# Side-chain swaps in a nanobody designed against a Rieske iron-sulfur protein

The target was the ubiquinol-cytochrome c reductase iron-sulfur subunit from Alphaproteobacteria.

Target sequence: MYYATGGWLFLTFMAGVYYLFQALLPSADVASVPRPAVYTLDVGNFEPGQSAMFRLDEVPVIIWRRNFEQKVQALELLGFEFNSNASLFEEVRANEEIEIEPDRVLRFEWFVVSPINTGGYGCIVRPDAGDLGGFYDPCQNVHFDLWGRVGKGPTEVDLQVLPWSISDDSSAITVDVSNAPRLEW

Starting nanobody, numbered sequentially rather than by an antibody scheme: QVQLVESGGGSVQPGGSLRLSCVVSGYTVNRYNSGWFRQVPGKGLEWVSGIIPPIGATYYADSVKGRFTISQDNAKNTVYLQMNSLKPEDTAMYYCAASRIILRSPENVDYWGKGTQVTVSS

Computed backbone of the complex, before any changes:
């Protein structure tokens, strides 16, 4: 009966080890702790042309309010041509059969983007910088246009544009960061 | 290396619906303006629809307006064309297209898909 005695001692030891490891293992809820996916940011004091970086927990976000010249440049990057002082919304609509809801016109002015260059070393880009007038990654000398699209440099990955909405009075922007690049520690 | 791969084509009766998908690799769909072209047997290439993600705009040829809806899912890197109320005239090879600028004509296209056949038979 020596085998039965040894088997019981082994099983009790392994059960003890198992319970100790269970107590030491992070639970699934600790390993995958949910973070707020949506943030509301005060932008009521933004001036035209101003950009600012917000750190939402471990997610950096740039919000940029374009001035008139920057809005024109951004739309020209998409292939629009402007020959008058008419509103940019009216000229975009007059550019044939394009249907833009009035609330989407604010996308000419407001731009919300992750500043992490995920195509490179994960460095933080600077807004209103570089040779393309948009964003600049000084770590690898990468230049992005006003839409965060890569234009010059050794990396070919665009900045990730985040889902966002703006309040009716343009005082607050709500940003969804659920899929946004995070700072790594 | 950029690739556009269409799927979701097939045969359907008039009045039916199909949803075309264009899975993109080699870039994110928010980098390029996307669109759909079609080629009807015996005719040239015809523009169908386009989307301009930076400004959230969509646009459609008059022949499909109100029946087709273009959309995209950035998480899946995929462009869709929902085709409702299909007519025999919609029978064509459908091509996904991408460009850095607004898509109005074939010469503005930077990248083409391989195409997917849509057949609407009575």
């Amino acid at each position: 009966m020596y085998y039965a005695t040894g088997g019981w001692l082994f099983l009790t030891f392994m059960a003890g080890v198992y319970y100790l490891f269970q107590a030491l293992l992070p639970s699934a809820d600790v390993a995958s702790v949910p973070r707020p996916a949506v943030y509301t940011l005060d932008v009521g004091n933004f001036e035209p042309g101003q950009s600012a970086m917000f750190r939402l927990d471990e997610v950096p976000v740039i919000i940029w309010r374009r001035n008139f010249e920057q809005k024109v440049q951004a739309l020209e990057l998409l292939g629009f041509e402007f020959n008058s002082n008419a509103s940019l919304f009216e000229e975009v609509r007059a550019n044939e059969e394009i249907e833009i809801e009035p609330d989407r016109v604010l996308r000419f002015e407001w731009f919300v983007v992750s500043p992490i260059n995920t195509g490179g070393y994960g460095c933080i880009v600077r807004p209103d910088a570089g040779d393309l007038g948009g964003f600049y990654d000084p770590c690898q000398n990468v230049h992005f246009d006003l839409w965060g699209r890569v234009g010059k440099g050794p990396t070919e990955v665009d900045l990730q544009v985040l889902p966002w909405s703006i309040s009716d009075d343009s005082s607050a922007i709500t940003v969804d960061v659920s899929n946004a690049p995070r700072l790594e520690w | 290396q950029v690739q556009l791969v269409e799927s979701g084509g097939g045969s359907v009766q008039p009045g039916g619906s199909l949803r075309l998908s264009c899975v993109v690799s080699g870039y994110t769909v928010n980098r390029y303006n996307s669109g759909w072209f079609r080629q009807v047997p015996g005719k040239g290439l015809e523009w169908v629809s386009g989307i301009i993600p930076p400004i959230g705009a969509t646009y459609y040829a008059d022949s499909v307006k109100g029946r087709f809806t273009i959309s995209q899912d950035n998480a899946k890197n995929t462009v869709y064309l929902q085709m409702n109320s299909l007519k025999p005239e919609d029978t064509a090879m459908y091509y996904c297209a991408a460009s850095r600028i607004i898509l109005r004509s074939p010469e503005n296209v930077d990248y083409w898909g391989k195409g997917t056949q849509v057949t609407v038979s009575s």

All structures and binding outcomes were predicted from modeled interfaces, and none was measured.

## Isoleucine 55 to phenylalanine

The isoleucine 55 to phenylalanine design was expected to bind far less tightly than its parent, the starting nanobody. In CDR2, Ile55 had rested against the target's Phe80, Phe108 and Trp147. The variant could not be placed reliably on the target, perhaps because a rigid ring was too bulky for this aromatic site.

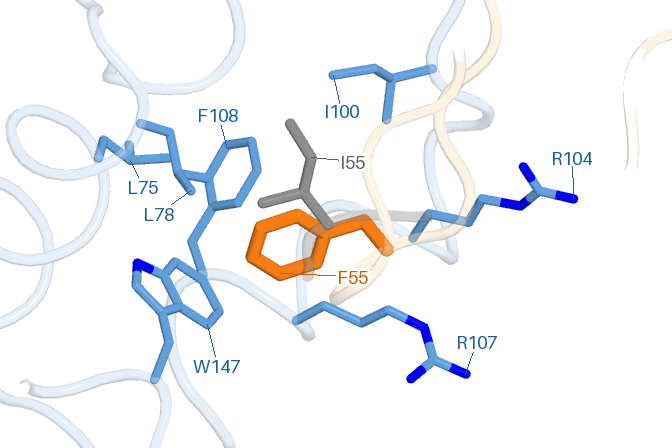
Isoleucine 55 to phenylalanine, overlaid on the parent's pose near target Phe108 and Trp147, with the old side chain gray, the new one orange and target residues blue. Throughout, dashed lines are the polar contacts of just the one model drawn; the discussion ignores those that don't recur across predictions.

## Arginine 100 to lysine

For arginine 100 to lysine, the prediction was much poorer binding. Arg100, in CDR3, had formed a salt bridge with target Asp145 and a backbone hydrogen bond to target Arg149, despite the nearby like charge. No dependable binding mode emerged with lysine, suggesting that arginine's reach and broad guanidinium group mattered beyond its charge.

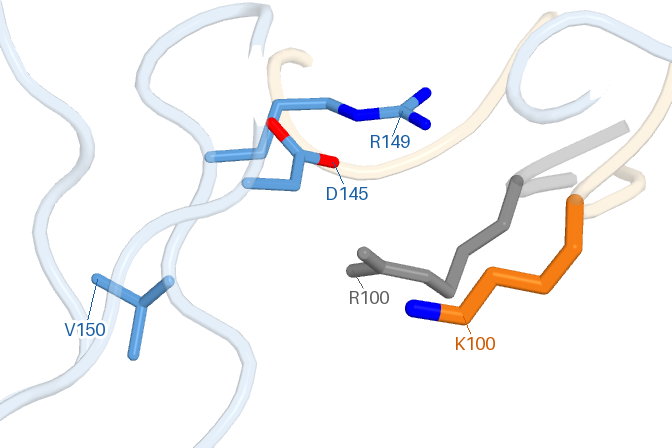
Arginine 100 to lysine beside target Asp145, Arg149 and Val150.

## Glycine 56 to glutamate

Carrying glycine 56 to glutamate, the nanobody was predicted to bind better than the parent. Gly56, in CDR2, had only grazed the target's helical Arg104 and Arg107. Glutamate lay against both, formed salt bridges with them and made a backbone hydrogen bond to that Arg104, plausibly benefiting from the complementary charge.

Binder Ile55 and Ala57 gained contacts with target Arg107 and Arg104, respectively, and binder Asp62 no longer sat close to the like-charged target Glu97. Ile55 lost target Phe80, and binder Thr58 lost its backbone hydrogen bond with target Glu99. This design became the parent.

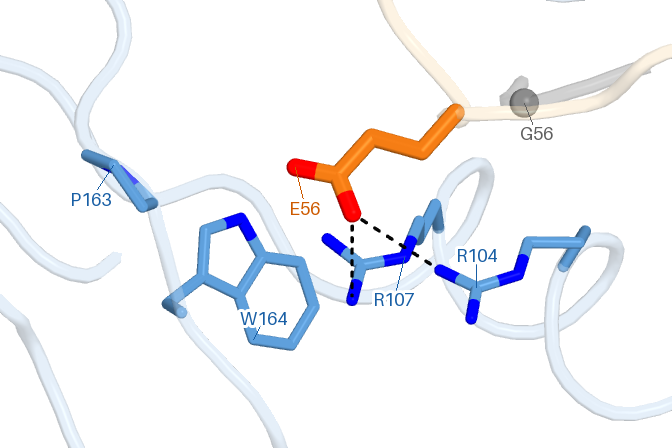
Glycine 56 to glutamate beside target Arg104 and Arg107.

## Isoleucine 55 to proline

The isoleucine 55 to proline design probably bound far worse, according to the model. In the new parent, Ile55 contacted target Ile100, Arg107, Phe108 and Trp147. Proline left the complex without a credible arrangement, possibly because its ring offered less reach and constrained the CDR2 backbone.

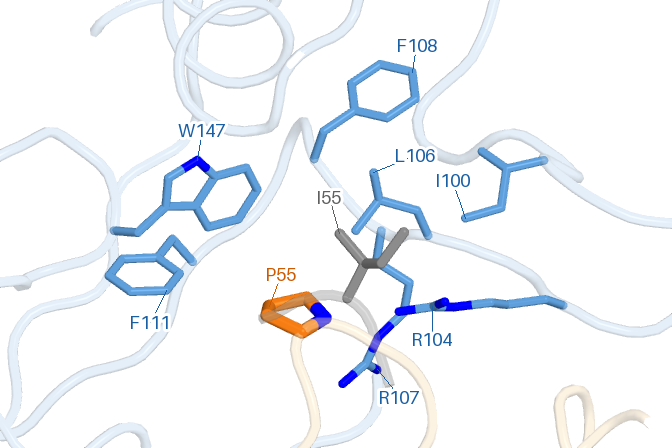
Isoleucine 55 to proline near target Ile100, Arg107, Phe108 and Trp147.

## Isoleucine 101 to threonine

The computed verdict on isoleucine 101 to threonine was that it made little difference. Ile101, in CDR3, had touched target Leu78 and Gly79, whereas the smaller, polar threonine kept only Gly79. The contact with Leu78 therefore seemed dispensable, and the parent was retained.

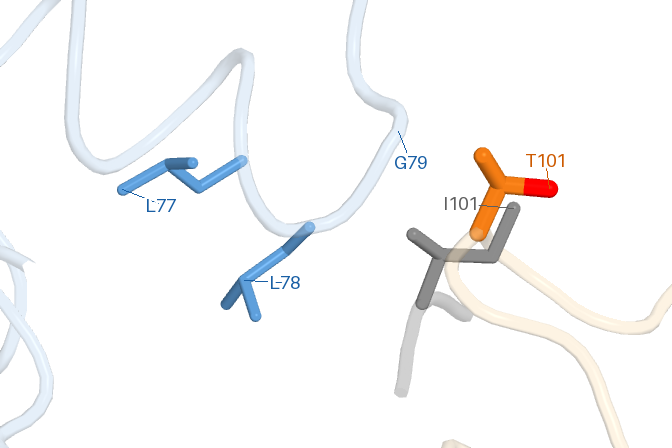
Isoleucine 101 to threonine beside target Leu78 and Gly79.

## Isoleucine 101 to valine

The isoleucine 101 to valine design was expected to bind about as well as the parent. Valine, one carbon shorter, preserved the contacts with target Leu78 and Gly79. As with threonine, a smaller branched side chain appeared sufficient, but the swap was not kept.

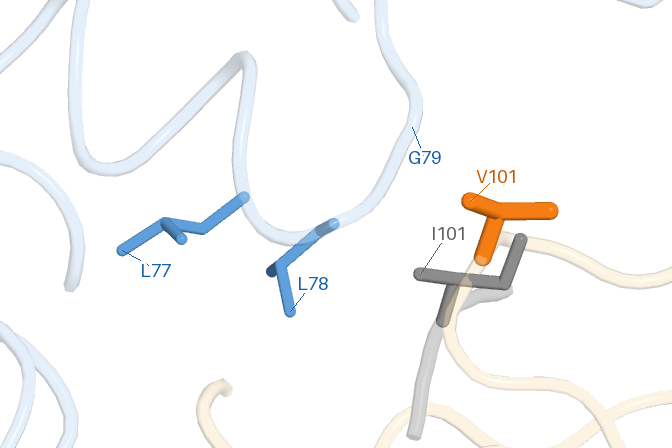
Isoleucine 101 to valine beside target Leu78 and Gly79.

## Glutamate 56 to phenylalanine

For glutamate 56 to phenylalanine, the prediction was essentially unchanged binding. The salt bridges to target Arg104 and Arg107 disappeared, although the backbone hydrogen bond to the former survived. The ring lay against target Arg107, Val161 and Pro163. This packing may have offset the lost charge pairing, so an acid was apparently not the only option here. Glu56 stayed in the parent.

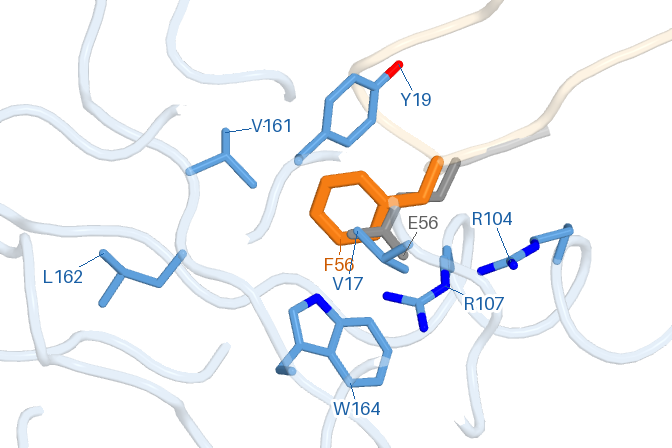
Glutamate 56 to phenylalanine near target Arg104, Arg107 and Val161.

## Isoleucine 55 to glutamine

With isoleucine 55 to glutamine, the nanobody was predicted to bind far worse than the parent. No well-defined complex was obtained. A polar amide was presumably a poor substitute for hydrocarbon against target Ile100, Phe108 and Trp147, where burial could leave its hydrogen-bonding groups unsatisfied.

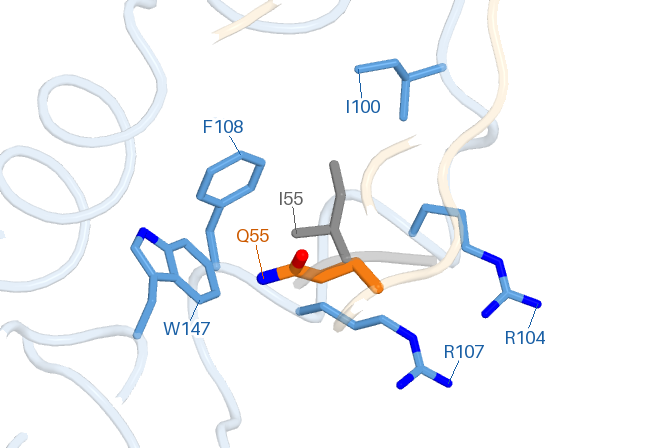
Isoleucine 55 to glutamine, overlaid on the parent's pose near target Ile100, Phe108 and Trp147.

## Isoleucine 55 to glycine

Modeling indicated that the isoleucine 55 to glycine design probably bound much more weakly. Glycine removed the side chain that had reached target Ile100, Arg107, Phe108 and Trp147, and the nanobody's position became uncertain. An unfilled site and a more flexible loop could both have contributed.

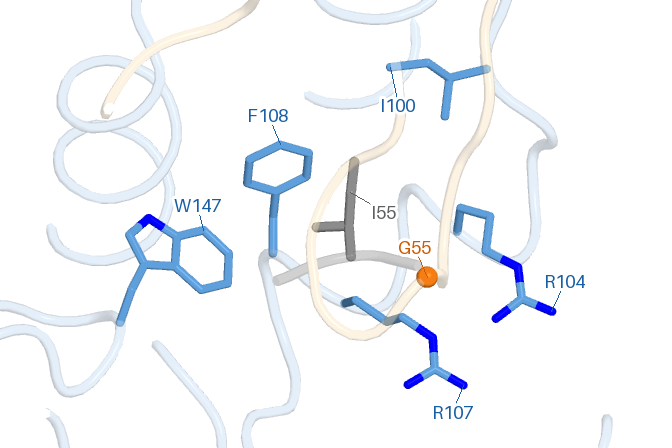
Isoleucine 55 to glycine, overlaid on the parent's pose near target Ile100, Arg107, Phe108 and Trp147.

## Isoleucine 55 to threonine

Isoleucine 55 to threonine was judged strongly detrimental to predicted binding. Threonine kept isoleucine's branching but was shorter and carried a hydroxyl, and it too gave no reliable placement. Together, the swaps at this position suggested that the site around target Phe108 required isoleucine's combination of size, shape and nonpolar character.

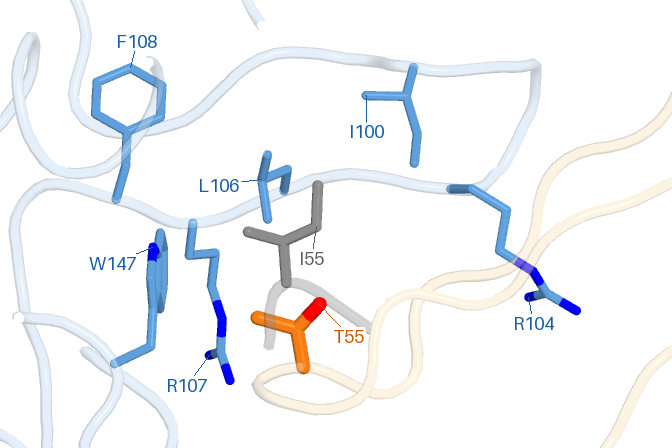
Isoleucine 55 to threonine near target Ile100, Phe108 and Trp147.

## Proline 54 to valine

The proline 54 to valine design was expected to bind about as tightly as the parent. Valine took over the contacts of this CDR2 proline with target Leu78 and Trp147, and binder Arg100 regained a salt bridge with target Asp145 that the current parent lacked. A compact nonpolar group seemed to suffice without proline's ring. The swap was not carried forward.

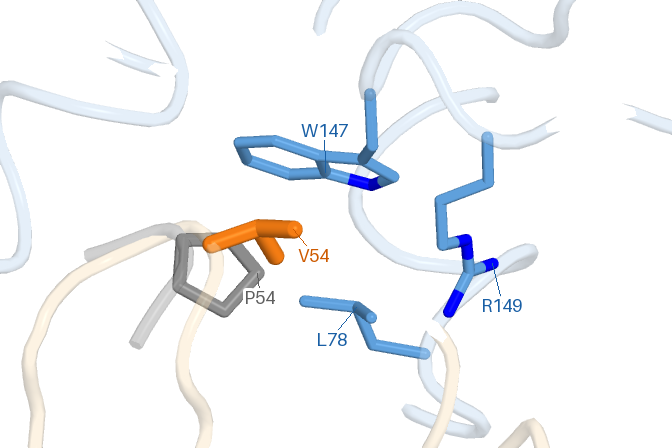
Proline 54 to valine beside target Leu78 and Trp147.

## Arginine 31 to leucine

For arginine 31 to leucine, the prediction was improved binding. In the parent, Arg31 of CDR1 had lain against target Asp158 and formed a salt bridge with it. Leucine gave up that bridge but packed against target Arg149, Asp158 and Val161. The neighboring binder Tyr32 gained contacts with Arg149 and Asp158, including a hydrogen bond to the aspartate.

The broader CDR1 contact, and perhaps the removal of a positive charge near Arg149, apparently outweighed losses in CDR2. There, Ile55 separated from target Arg107 and Trp147, and Ala57 from target Arg104. This design became the parent.

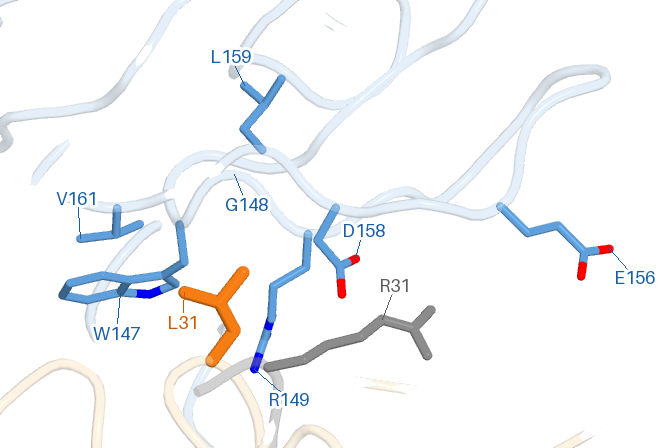
Arginine 31 to leucine beside target Arg149, Asp158 and Val161.

## Arginine 104 to lysine

Carrying arginine 104 to lysine in CDR3, the nanobody was predicted to bind much like the parent. The binder's Arg104 had formed a salt bridge with target Glu97, while lysine only brushed target Glu96. Binder Arg100 also lost a hydrogen bond to the backbone of target Val150. Neither interaction appeared essential, and the parent was unchanged.

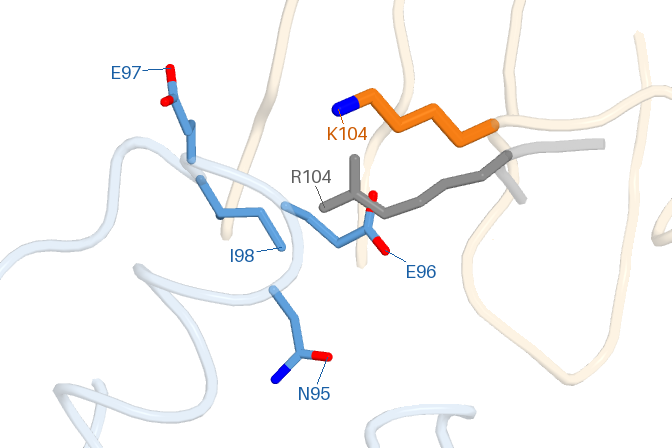
Binder arginine 104 to lysine near target Glu96 and Glu97.

## Leucine 31 to phenylalanine

The leucine 31 to phenylalanine design probably bound far worse, as modeled. Phenylalanine kept leucine's contacts and added target Leu159 and Gln160, while binder Arg100 gained a salt bridge with target Asp158. However, binder Tyr32 lost its packing against target Arg149 and Asp158 and its hydrogen bond to the latter. The larger ring may have displaced the tyrosine, although the contacts alone did not clearly explain so large a drop.

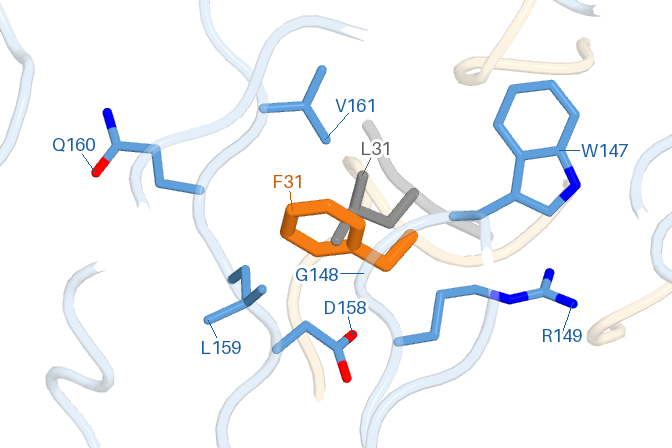
Leucine 31 to phenylalanine near target Arg149, Asp158, Leu159, Gln160 and Val161.

## Tyrosine 59 to aspartate

The computed verdict on tyrosine 59 to aspartate was weaker binding. Tyr59, in CDR2, had covered target Glu97 and Ile98, whereas aspartate made no persistent contact. Binder Ile55 regained target Trp147, but binder Ile52 and Ile102 lost target Phe80 and Gly79, respectively. A short, acidic side chain was probably ill suited to this glutamate-rich loop.

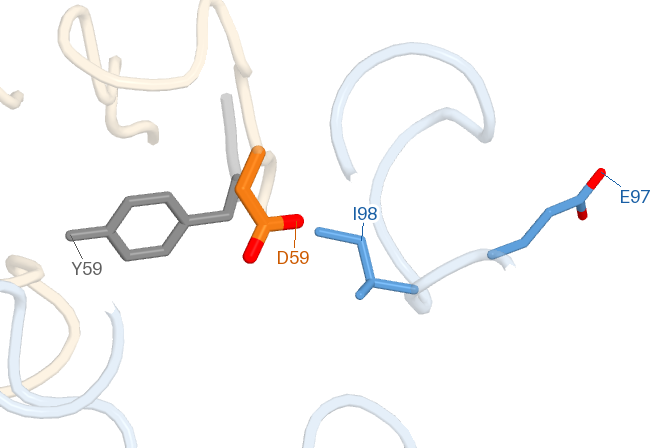
Tyrosine 59 to aspartate beside target Glu97 and Ile98.

## The final design and what the target favored

The best design combined glycine 56 to glutamate with arginine 31 to leucine. It had a confidently modeled interface and was predicted to bind far better than the starting nanobody.

Final sequence: QVQLVESGGGSVQPGGSLRLSCVVSGYTVNLYNSGWFRQVPGKGLEWVSGIIPPIEATYYADSVKGRFTISQDNAKNTVYLQMNSLKPEDTAMYYCAASRIILRSPENVDYWGKGTQVTVSS

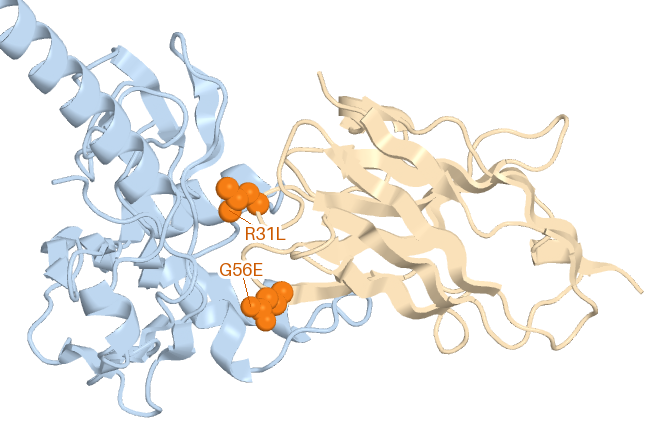
The final complex, with the target pale blue, the nanobody pale orange and the side chains that differ from the start as orange spheres.

The predictions favored keeping binder Ile55 against target Ile100 and Phe108, binder Arg100 beside target Asp145 and Arg149, and binder Tyr59 over target Glu97 and Ile98. At binder position 56, they favored a side chain that engaged target Arg107, whether glutamate or phenylalanine. At position 31, they preferred a medium-sized aliphatic residue that left room for binder Tyr32 to reach target Asp158.

Binder positions 54, 101 and 104 tolerated the modest swaps tried. Binder Ile52 and Ile102 supplied nonpolar contacts around target Phe80 but were not tested. The predictions argued against every tested replacement of Ile55, lysine at 100, phenylalanine at 31 and aspartate at 59.